The target was an acyl carrier protein from Streptomyces.

Target sequence: MQSVVDLIQLANLRLGTELTAHDAERELAEVPCWDSVHLLRLVGLLEAELGRPVPVAEVLEARTLDEIWTAASGAVSNASASRAASDTAVSGAASDTAVSAAVPA

Starting binder sequence: NKLKKKALRKKRRKRYRKTFRRIRRYGNPPIFLLELTEYVMGRAIRAGNTKIYKRLEKIREKIINEVTTEEDEIDAYEEIMELYDELN

Predicted starting complex, target first:
Amino acid sequence: MQSVVDLIQLANLRLGTELTAHDAERELAEVPCWDSVHLLRLVGLLEAELGRPVPVAEVLEARTLDEIWTAASGAVSNASASRAASDTAVSGAASDTAVSAAVPA
Amino acid sequence: NKLKKKALRKKRRKRYRKTFRRIRRYGNPPIFLLELTEYVMGRAIRAGNTKIYKRLEKIREKIINEVTTEEDEIDAYEEIMELYDELN
Repeated sequence: MQSVVDLIQLANLRLGTELTAHDAERELAEVPCWDSVHLLRLVGLLEAELGRPVPVAEVLEARTLDEIWTAASGAVSNASASRAASDTAVSGAASDTAVSAAVPA
Repeated sequence: NKLKKKALRKKRRKRYRKTFRRIRRYGNPPIFLLELTEYVMGRAIRAGNTKIYKRLEKIREKIINEVTTEEDEIDAYEEIMELYDELN
């Protein structure tokens, strides 16, 4: 996972949303297919994809999908390094049950 | 010191209340609060923190049975996030 576009693709695939790249900078309150529950479920998906906890308080404070990605990819804003590192991550565990440790699918 | 720690906690509470007021605009607050509670309960399990887990169980019941107003919802969100902070 390397950009907000990848996040959008993940959300569409796993949450059933109908987001486009044009939605990346839209106020989430104004995105018709977006619900606050999607925000929470996306936290779990991002944790599974990135192989680490995400800063939930910052993610919940995000007003746009861009801000969700910025918060989840790291407070240090090392997007380039994170992109390279994510190619080597192995924790693609199958979704079983628990929200916090696995994908909710 | 205690005074600085109290001021920091109060500022964090104000931040959480502001965040939740915005989130309420694009969702179903009771459903969001229940899912958030379940998420933090999972964090408490992984941390082995039975005390926080039991407090979250009570909050979940309160959301189901007692939360009816916007202020009730904001208070519940703040309490959940304070417990989340205590786990981290």

All structures and binding effects here were computational predictions, not experimental measurements.

## Trial 1

R15E and T19E changed the binder's helix 1, and E35D its helix 2. Arg15 had formed a salt bridge with target Glu61, Thr19 had touched target Leu60 and Glu61, and Glu35 had met target Val37 and paired with Arg41. Predicted affinity decreased sharply. Both salt bridges vanished, and Glu19 sat near target Glu61, where like charges probably repelled.

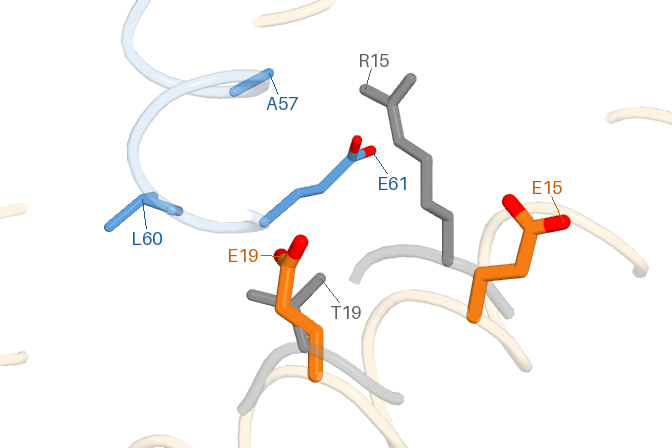
T19E and R15E near target Leu60 and Glu61, with old side chains gray, new ones orange and target residues blue. These views use one predicted model apiece and draw its polar contacts as dashes; the discussion ignores those that don't recur across predictions.

## Trial 2

Y26F, E35N and L36Y came together. Tyr26, in helix 1, had rested against target Leu28, Ala29 and Trp34 through Ser36; Glu35 had paired with target Arg41; and Leu36, in helix 2, had touched target Leu40. The model found this variant much less likely to bind. Phe26 kept the ring's contacts, but Asn35 lost the salt bridge. Tyr36 reached target Val56 and Leu60, possibly crowding binder Met81 off Leu60.

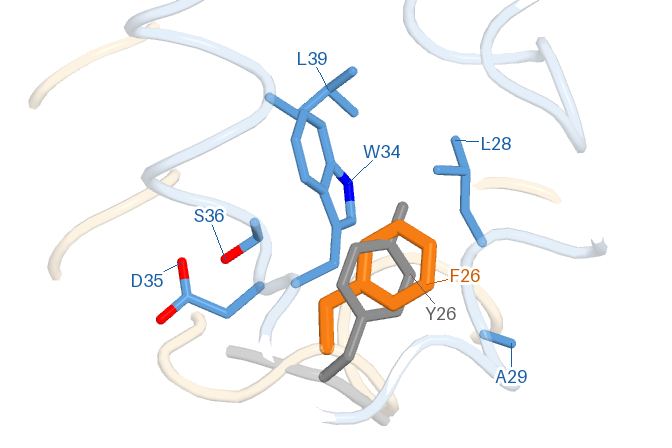
Y26F beside target Leu28, Trp34 and Leu39, with the old binder overlaid on the new pose.

## Trial 3

The edits were R15L, R22E and R43L. Arg15 had paired with target Glu61. Arg22, in helix 1, had hydrogen-bonded to the backbone of target Glu61 and Ala62, close to Arg63, while Arg43, in helix 2, had grazed target Glu47. Predicted affinity was essentially unchanged, and the incumbent stayed. Leu15 still touched target Glu61, Leu43 made no steady contact, and Glu22 formed a salt bridge with target Arg63, perhaps offsetting the lost bonds.

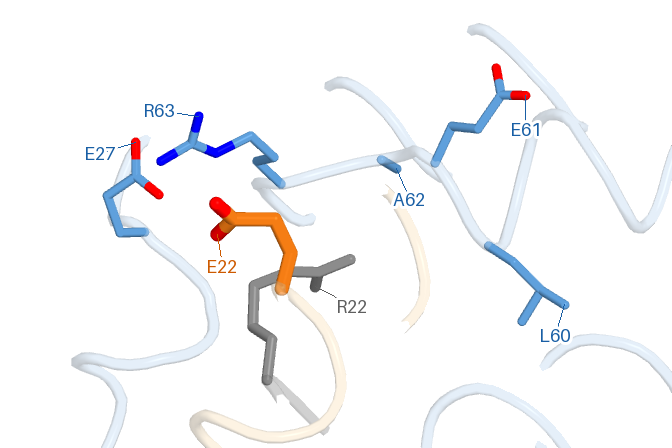
R22E near target Glu61, Ala62 and Arg63.

## Trial 4

F32Q, E35R and R43L all fell in helix 2. Phe32 had covered target Ser36, Leu40 and Leu60, Glu35 had paired with target Arg41, and Arg43 had brushed target Glu47. A large predicted loss followed. Gln32 hydrogen-bonded to target Ser36 and Arg35 paired with target Asp35, but these polar contacts probably could not replace a ring covering two leucines.

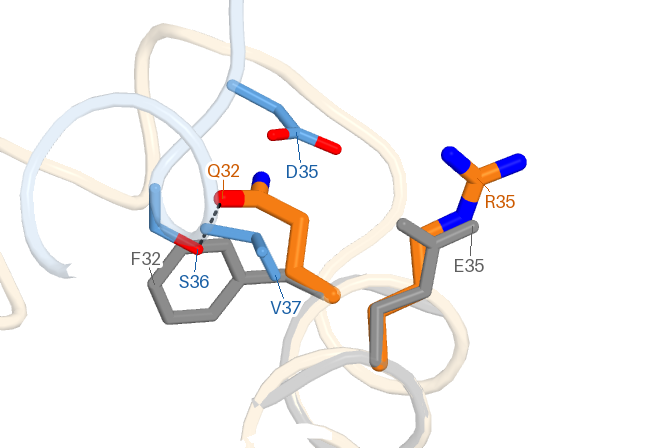
F32Q and E35R near target Asp35, Ser36 and Val37, with the old binder overlaid on the new pose.

## Trial 5

R15Q and E35Q neutralized the partners of target Glu61 and Arg41, and Y26K replaced the ring beside target Leu28 and Trp34. The set was predicted to diminish binding greatly. The glutamines still touched the target but formed no salt bridges. Lys26 made no steady contact, suggesting that a flexible, charged chain substituted poorly for a broad ring.

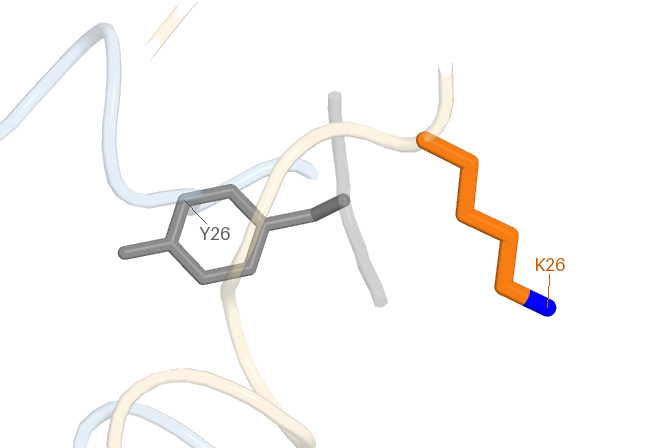
Y26K, with the old binder overlaid on the new pose and no target residue close enough to draw.

## Trial 6

This trial combined R22D, G27R and R43T. Arg22 had bonded to the target backbone at Glu61 and Ala62. Gly27, in the loop after helix 1, had skimmed target Asp35 and Ser36, and Arg43 had skimmed target Glu47. Predicted affinity decreased steeply. Asp22 and Arg27 gained salt bridges to target Arg63 and Asp35, respectively, while Thr43 lost contact. Replacing glycine may have strained the turn, since Tyr26 lost its backbone bond to target Ser36.

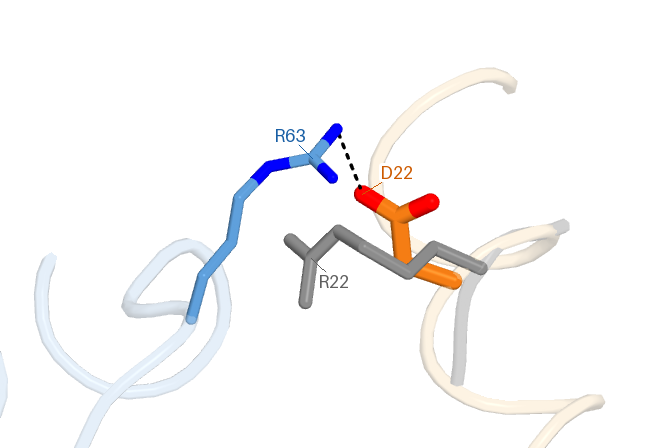
R22D beside target Arg63, with the old binder overlaid on the new pose.

## Trial 7

N1S changed the binder's N-terminus, which had no steady target contact. In helix 2, I31Q replaced a residue that grazed target Val37, and E35L replaced the partner of target Arg41. The result was a predicted gain, and all three edits entered the incumbent.

Gln31 settled against target Val37, and Leu35 against Val37 and Leu40. Binder Ile23 gained contact with target Leu39, and backbone bonding to target Ser36 passed from Tyr26 to Gly27. Covering nonpolar surface plausibly outweighed an exposed salt bridge, although no edit was tested alone.

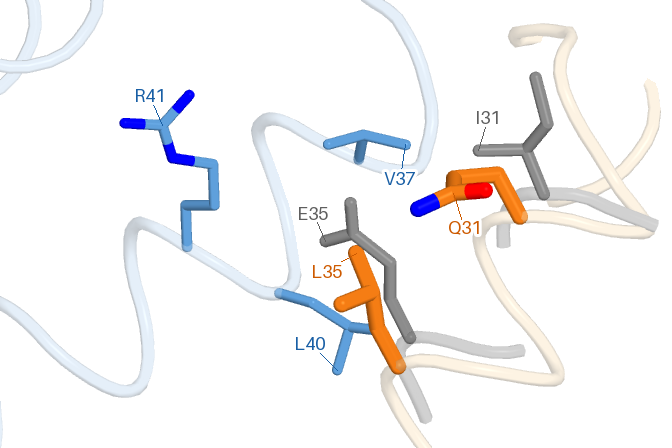
E35L and I31Q near target Val37, Leu40 and Arg41.

## Trial 8

R22L, R25N and F32D came next. Arg22 had bonded to the backbone of target Glu61, Arg25 in helix 1 had brushed target Ala29, and Phe32 had covered target Leu40 and Leu60. The variant was far less likely to bind, by the model. It had no reliable pose from which to read contacts, but placing a charge against two leucines would probably be costly.

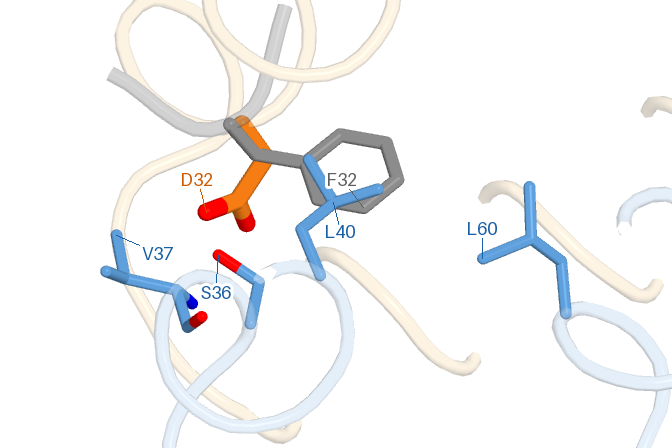
F32D near target Leu40 and Leu60, with the variant overlaid on the earlier design's pose.

## Trial 9

The edits were N28V, R43K and Y77F. Asn28, in the loop, had hydrogen-bonded to target Asp35 and Ser36. Arg43 had lightly touched target Glu47, Val54 and Val56, and Tyr77, in helix 4, had met target Leu60. The predicted loss was large. Lys43 paired with target Glu47 and Phe77 kept its contact, but Val28 only grazed target Ser36. The loop's lost hydrogen bonds were a plausible cause.

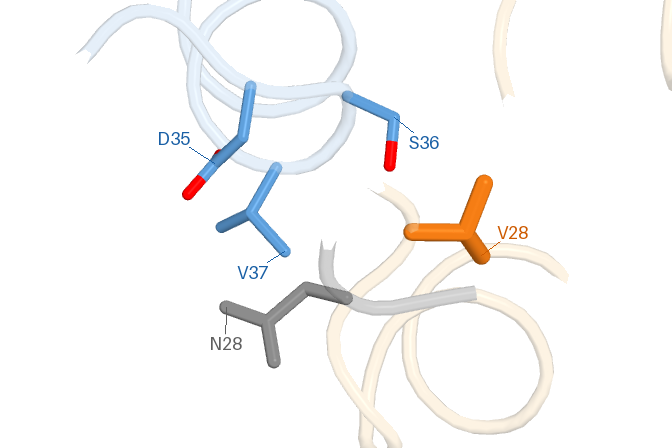
N28V near target Asp35, Ser36 and Val37.

## Trial 10

R15Q replaced the partner of target Glu61, while F32M and L36W changed two residues lying against target Leu40. Predicted affinity decreased drastically. The model could not place the binder confidently, so any explanation was tentative: methionine lacked phenylalanine's flat face, and tryptophan may have been too bulky.

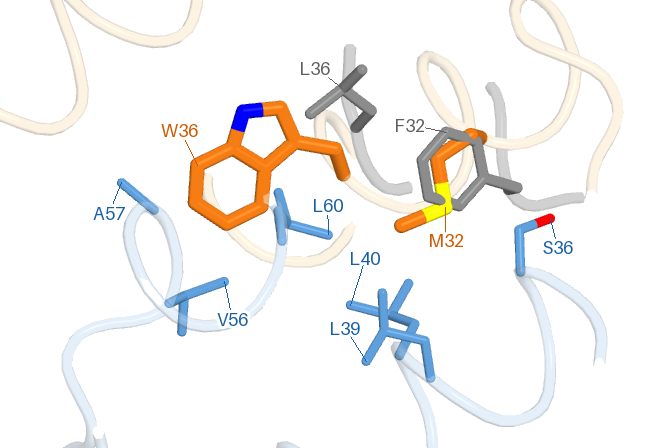
F32M and L36W near target Leu40, Val56 and Leu60.

## Trial 11

R25Y, Y26W and R43K were combined. Arg25 had grazed target Ala29, Tyr26 had lain against target Leu28 and Trp34, and Arg43 had brushed target Glu47. By the model, binding became much less likely. Tyr25 made no steady contact, but Trp26 added hydrogen bonds and reached target Leu39, and Lys43 paired with target Glu47. Ile23 lost target Leu39 and Gly27 lost a bond to target Ser36, so the larger ring may have displaced its neighbors.

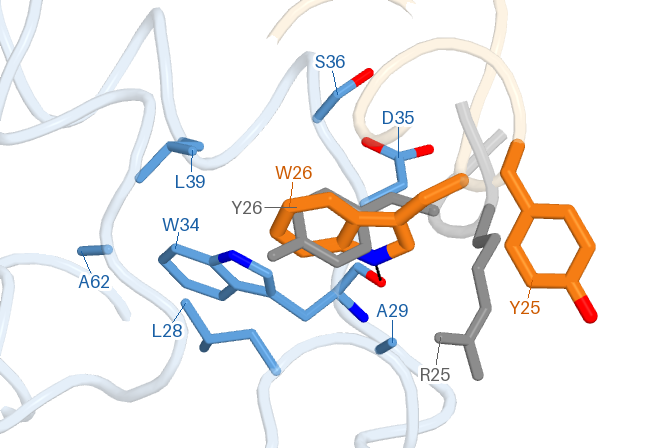
Y26W and R25Y near target Ala29, Trp34 and Leu39.

## Trial 12

Y39F changed a helix 2 residue that had touched target Val43 and Val56 and hydrogen-bonded to Glu47. I45T in helix 2 and E78V in helix 4 changed residues without steady target contacts. Predicted affinity increased, and the incumbent took all three edits.

Phe39 still touched all three target residues, without the hydrogen bond. A nonpolar ring may have suited the valines, or the other edits may have acted through the binder's fold; the contacts did not settle which.

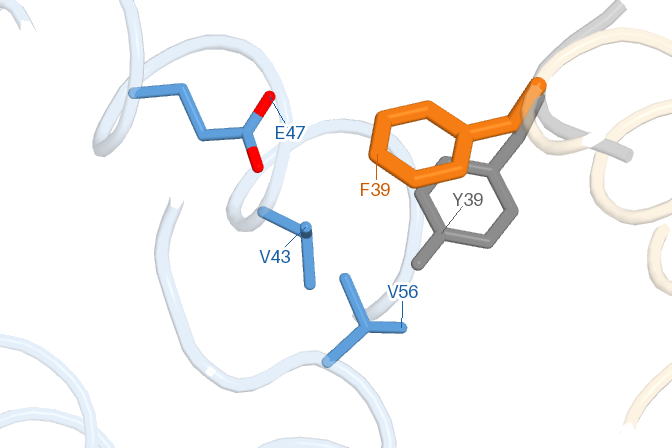
Y39F beside target Val43, Glu47 and Val56.

## Trial 13

This trial made Y26K, P29S and L35R. Tyr26 had rested against target Leu28 and Trp34, Pro29 at the start of helix 2 had grazed target Ser36, and Leu35 had covered target Val37 and Leu40. These edits were predicted to diminish binding severely. Lys26 bonded to the target backbone at Leu28, Val31 and Trp34, while Ser29 lost contact. Arg35 left target Leu40 and sat near Arg41. Reduced packing and charge repulsion probably both contributed.

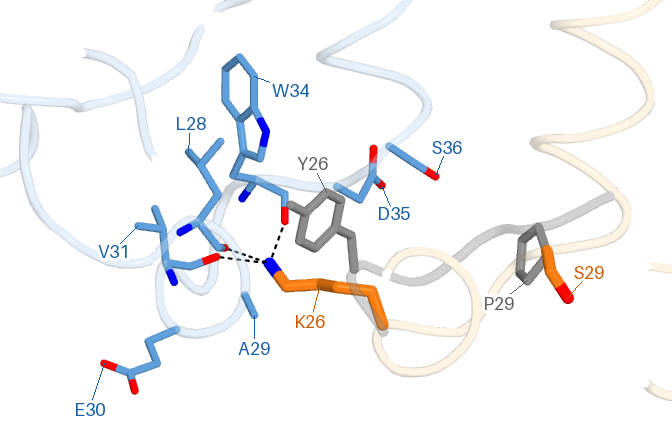
Y26K and P29S near target Leu28, Val31, Trp34 and Ser36.

## Trial 14

T19A and I23F changed helix 1 residues touching target Glu61 and Leu39, respectively. N28I replaced a loop residue whose backbone had bonded to target Ser36. Predicted affinity decreased substantially. Ala19 kept its contact, Phe23 met target Leu60 instead, and Ile28 lost its bond. Tyr26 also left target Leu28 and Trp34, suggesting that the whole turn fitted less well.

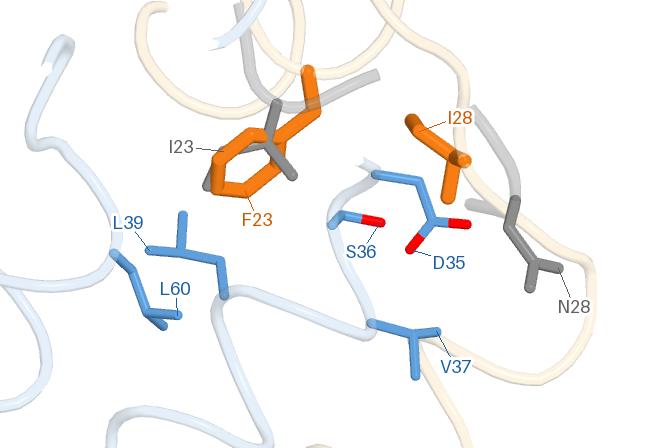
I23F and N28I near target Ser36, Leu39 and Leu60.

## Trial 15

The edits were R12Q, R22I and L35F. Arg12, in helix 1, had lacked steady contacts, Arg22 had bonded to the backbone of target Glu61, and Leu35 had covered target Val37 and Leu40. The model gave a large predicted loss. Ile22 touched only target Arg63, while Phe35 extended to target Arg41. The missing polar partner at position 22 or the extra bulk at 35 could have been responsible.

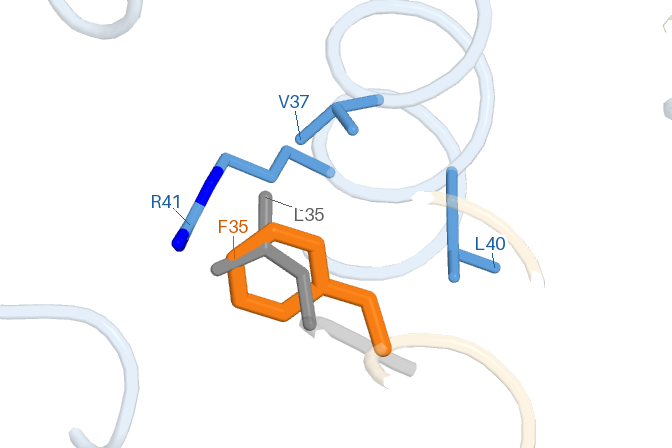
L35F beside target Val37, Leu40 and Arg41.

## Trial 16

Y16L, Y26L and G27Y were made together. Tyr16, in helix 1, had brushed target Ala57, Tyr26 had spanned target Leu28 to Ser36, and Gly27 had bonded to the backbone of target Ser36. The variant was less likely to bind, by the model. The pose shifted, Leu16 lost contact, and Leu26 kept only target Leu28 and Ala29. Tyr27 took over packing against target Trp34 through Ser36, perhaps partly compensating for the loop's lost backbone bonds.

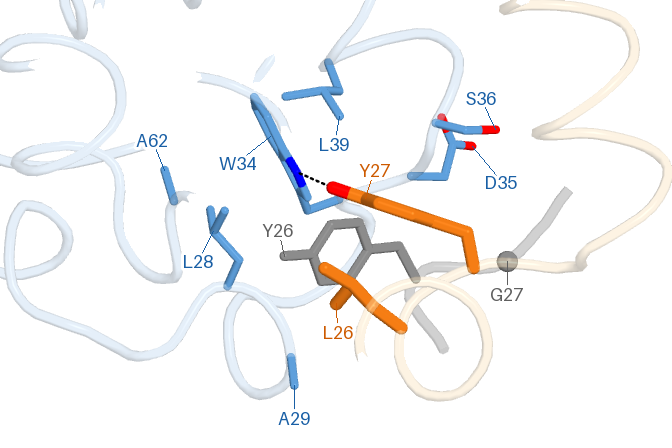
Y26L and G27Y near target Leu28, Trp34 and Ser36.

## Trial 17

F32W, L35V and F39Y ran along helix 2. Phe32 had covered target Leu40 and Leu60, Leu35 had touched target Val37 and Leu40, and Phe39 had met target Val43, Glu47 and Val56. Predicted affinity decreased markedly. Trp32 bonded to the backbone of target Ser36 and Tyr39 to target Glu47, but Val35 lost target Val37. Ile23 and Tyr26 also lost contacts, possibly because tryptophan pushed helix 1 aside.

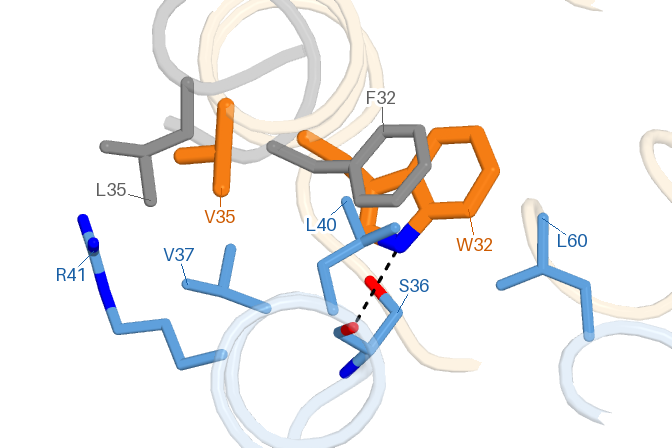
F32W and L35V near target Ser36, Val37, Leu40 and Leu60.

## Trial 18

This trial combined N28T, L36Q and R43T. Asn28 had bonded through its backbone to target Ser36, Leu36 had touched target Leu40, and Arg43 had, in this incumbent, paired with target Glu47. The outcome was a predicted loss. The pose shifted, and both polar bonds disappeared. Gln36 still met target Leu40, probably a poorer match for a polar side chain, and binder Met81 left target Leu60.

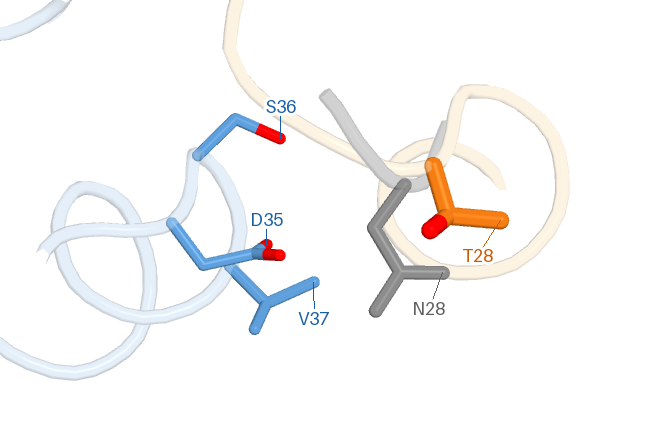
N28T near target Asp35, Ser36 and Val37.

## The final design

The best design came from trial 12 and carried N1S, I31Q, E35L, Y39F, I45T and E78V. It had a confidently modelled interface and was far more likely to bind, by the model, than the starting design.

Final binder sequence: SKLKKKALRKKRRKRYRKTFRRIRRYGNPPQFLLLLTEFVMGRATRAGNTKIYKRLEKIREKIINEVTTEEDEIDAYVEIMELYDELN

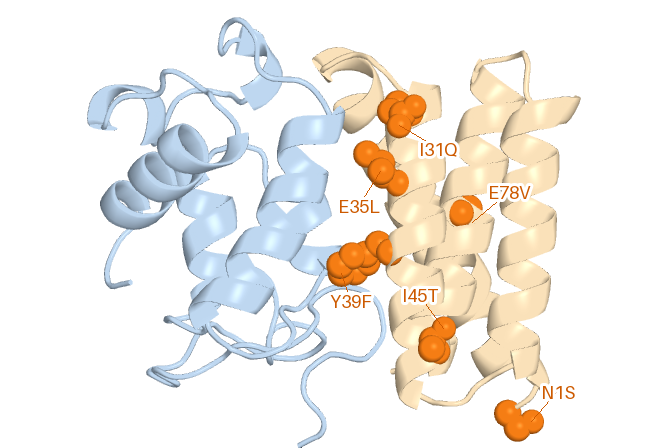
The final complex, with the target pale blue, the binder pale orange and side chains that differ from the start as orange spheres.

Since edits always came in groups, single-position preferences remained inferences. The predictions favored a nonpolar center of well-fitted side chains: binder Phe32, Leu35 and Leu36 over target Val37, Leu40 and Leu60, Ile23 against target Leu39, and Phe39 against target Val43 and Val56. From helix 4, Tyr77, Met81 and Tyr84 covered target Val56, Ala57 and Leu60.

At one edge, the predictions favored Tyr26 against target Leu28 and Trp34, followed by Gly27 and Asn28 bonding through their backbones to target Ser36. Binder Arg15 and Arg22 engaged target Glu61, and Arg43 paired with target Glu47, although one variant replaced all three with little predicted change.

The predictions argued against polar or bulkier residues at binder positions 32 and 36, acidic residues facing target Glu61, a positive charge at position 35, and changes to the turn at 26 to 28. Added hydrogen bonds and salt bridges repeatedly failed to bring a predicted gain when the surrounding packing was disturbed.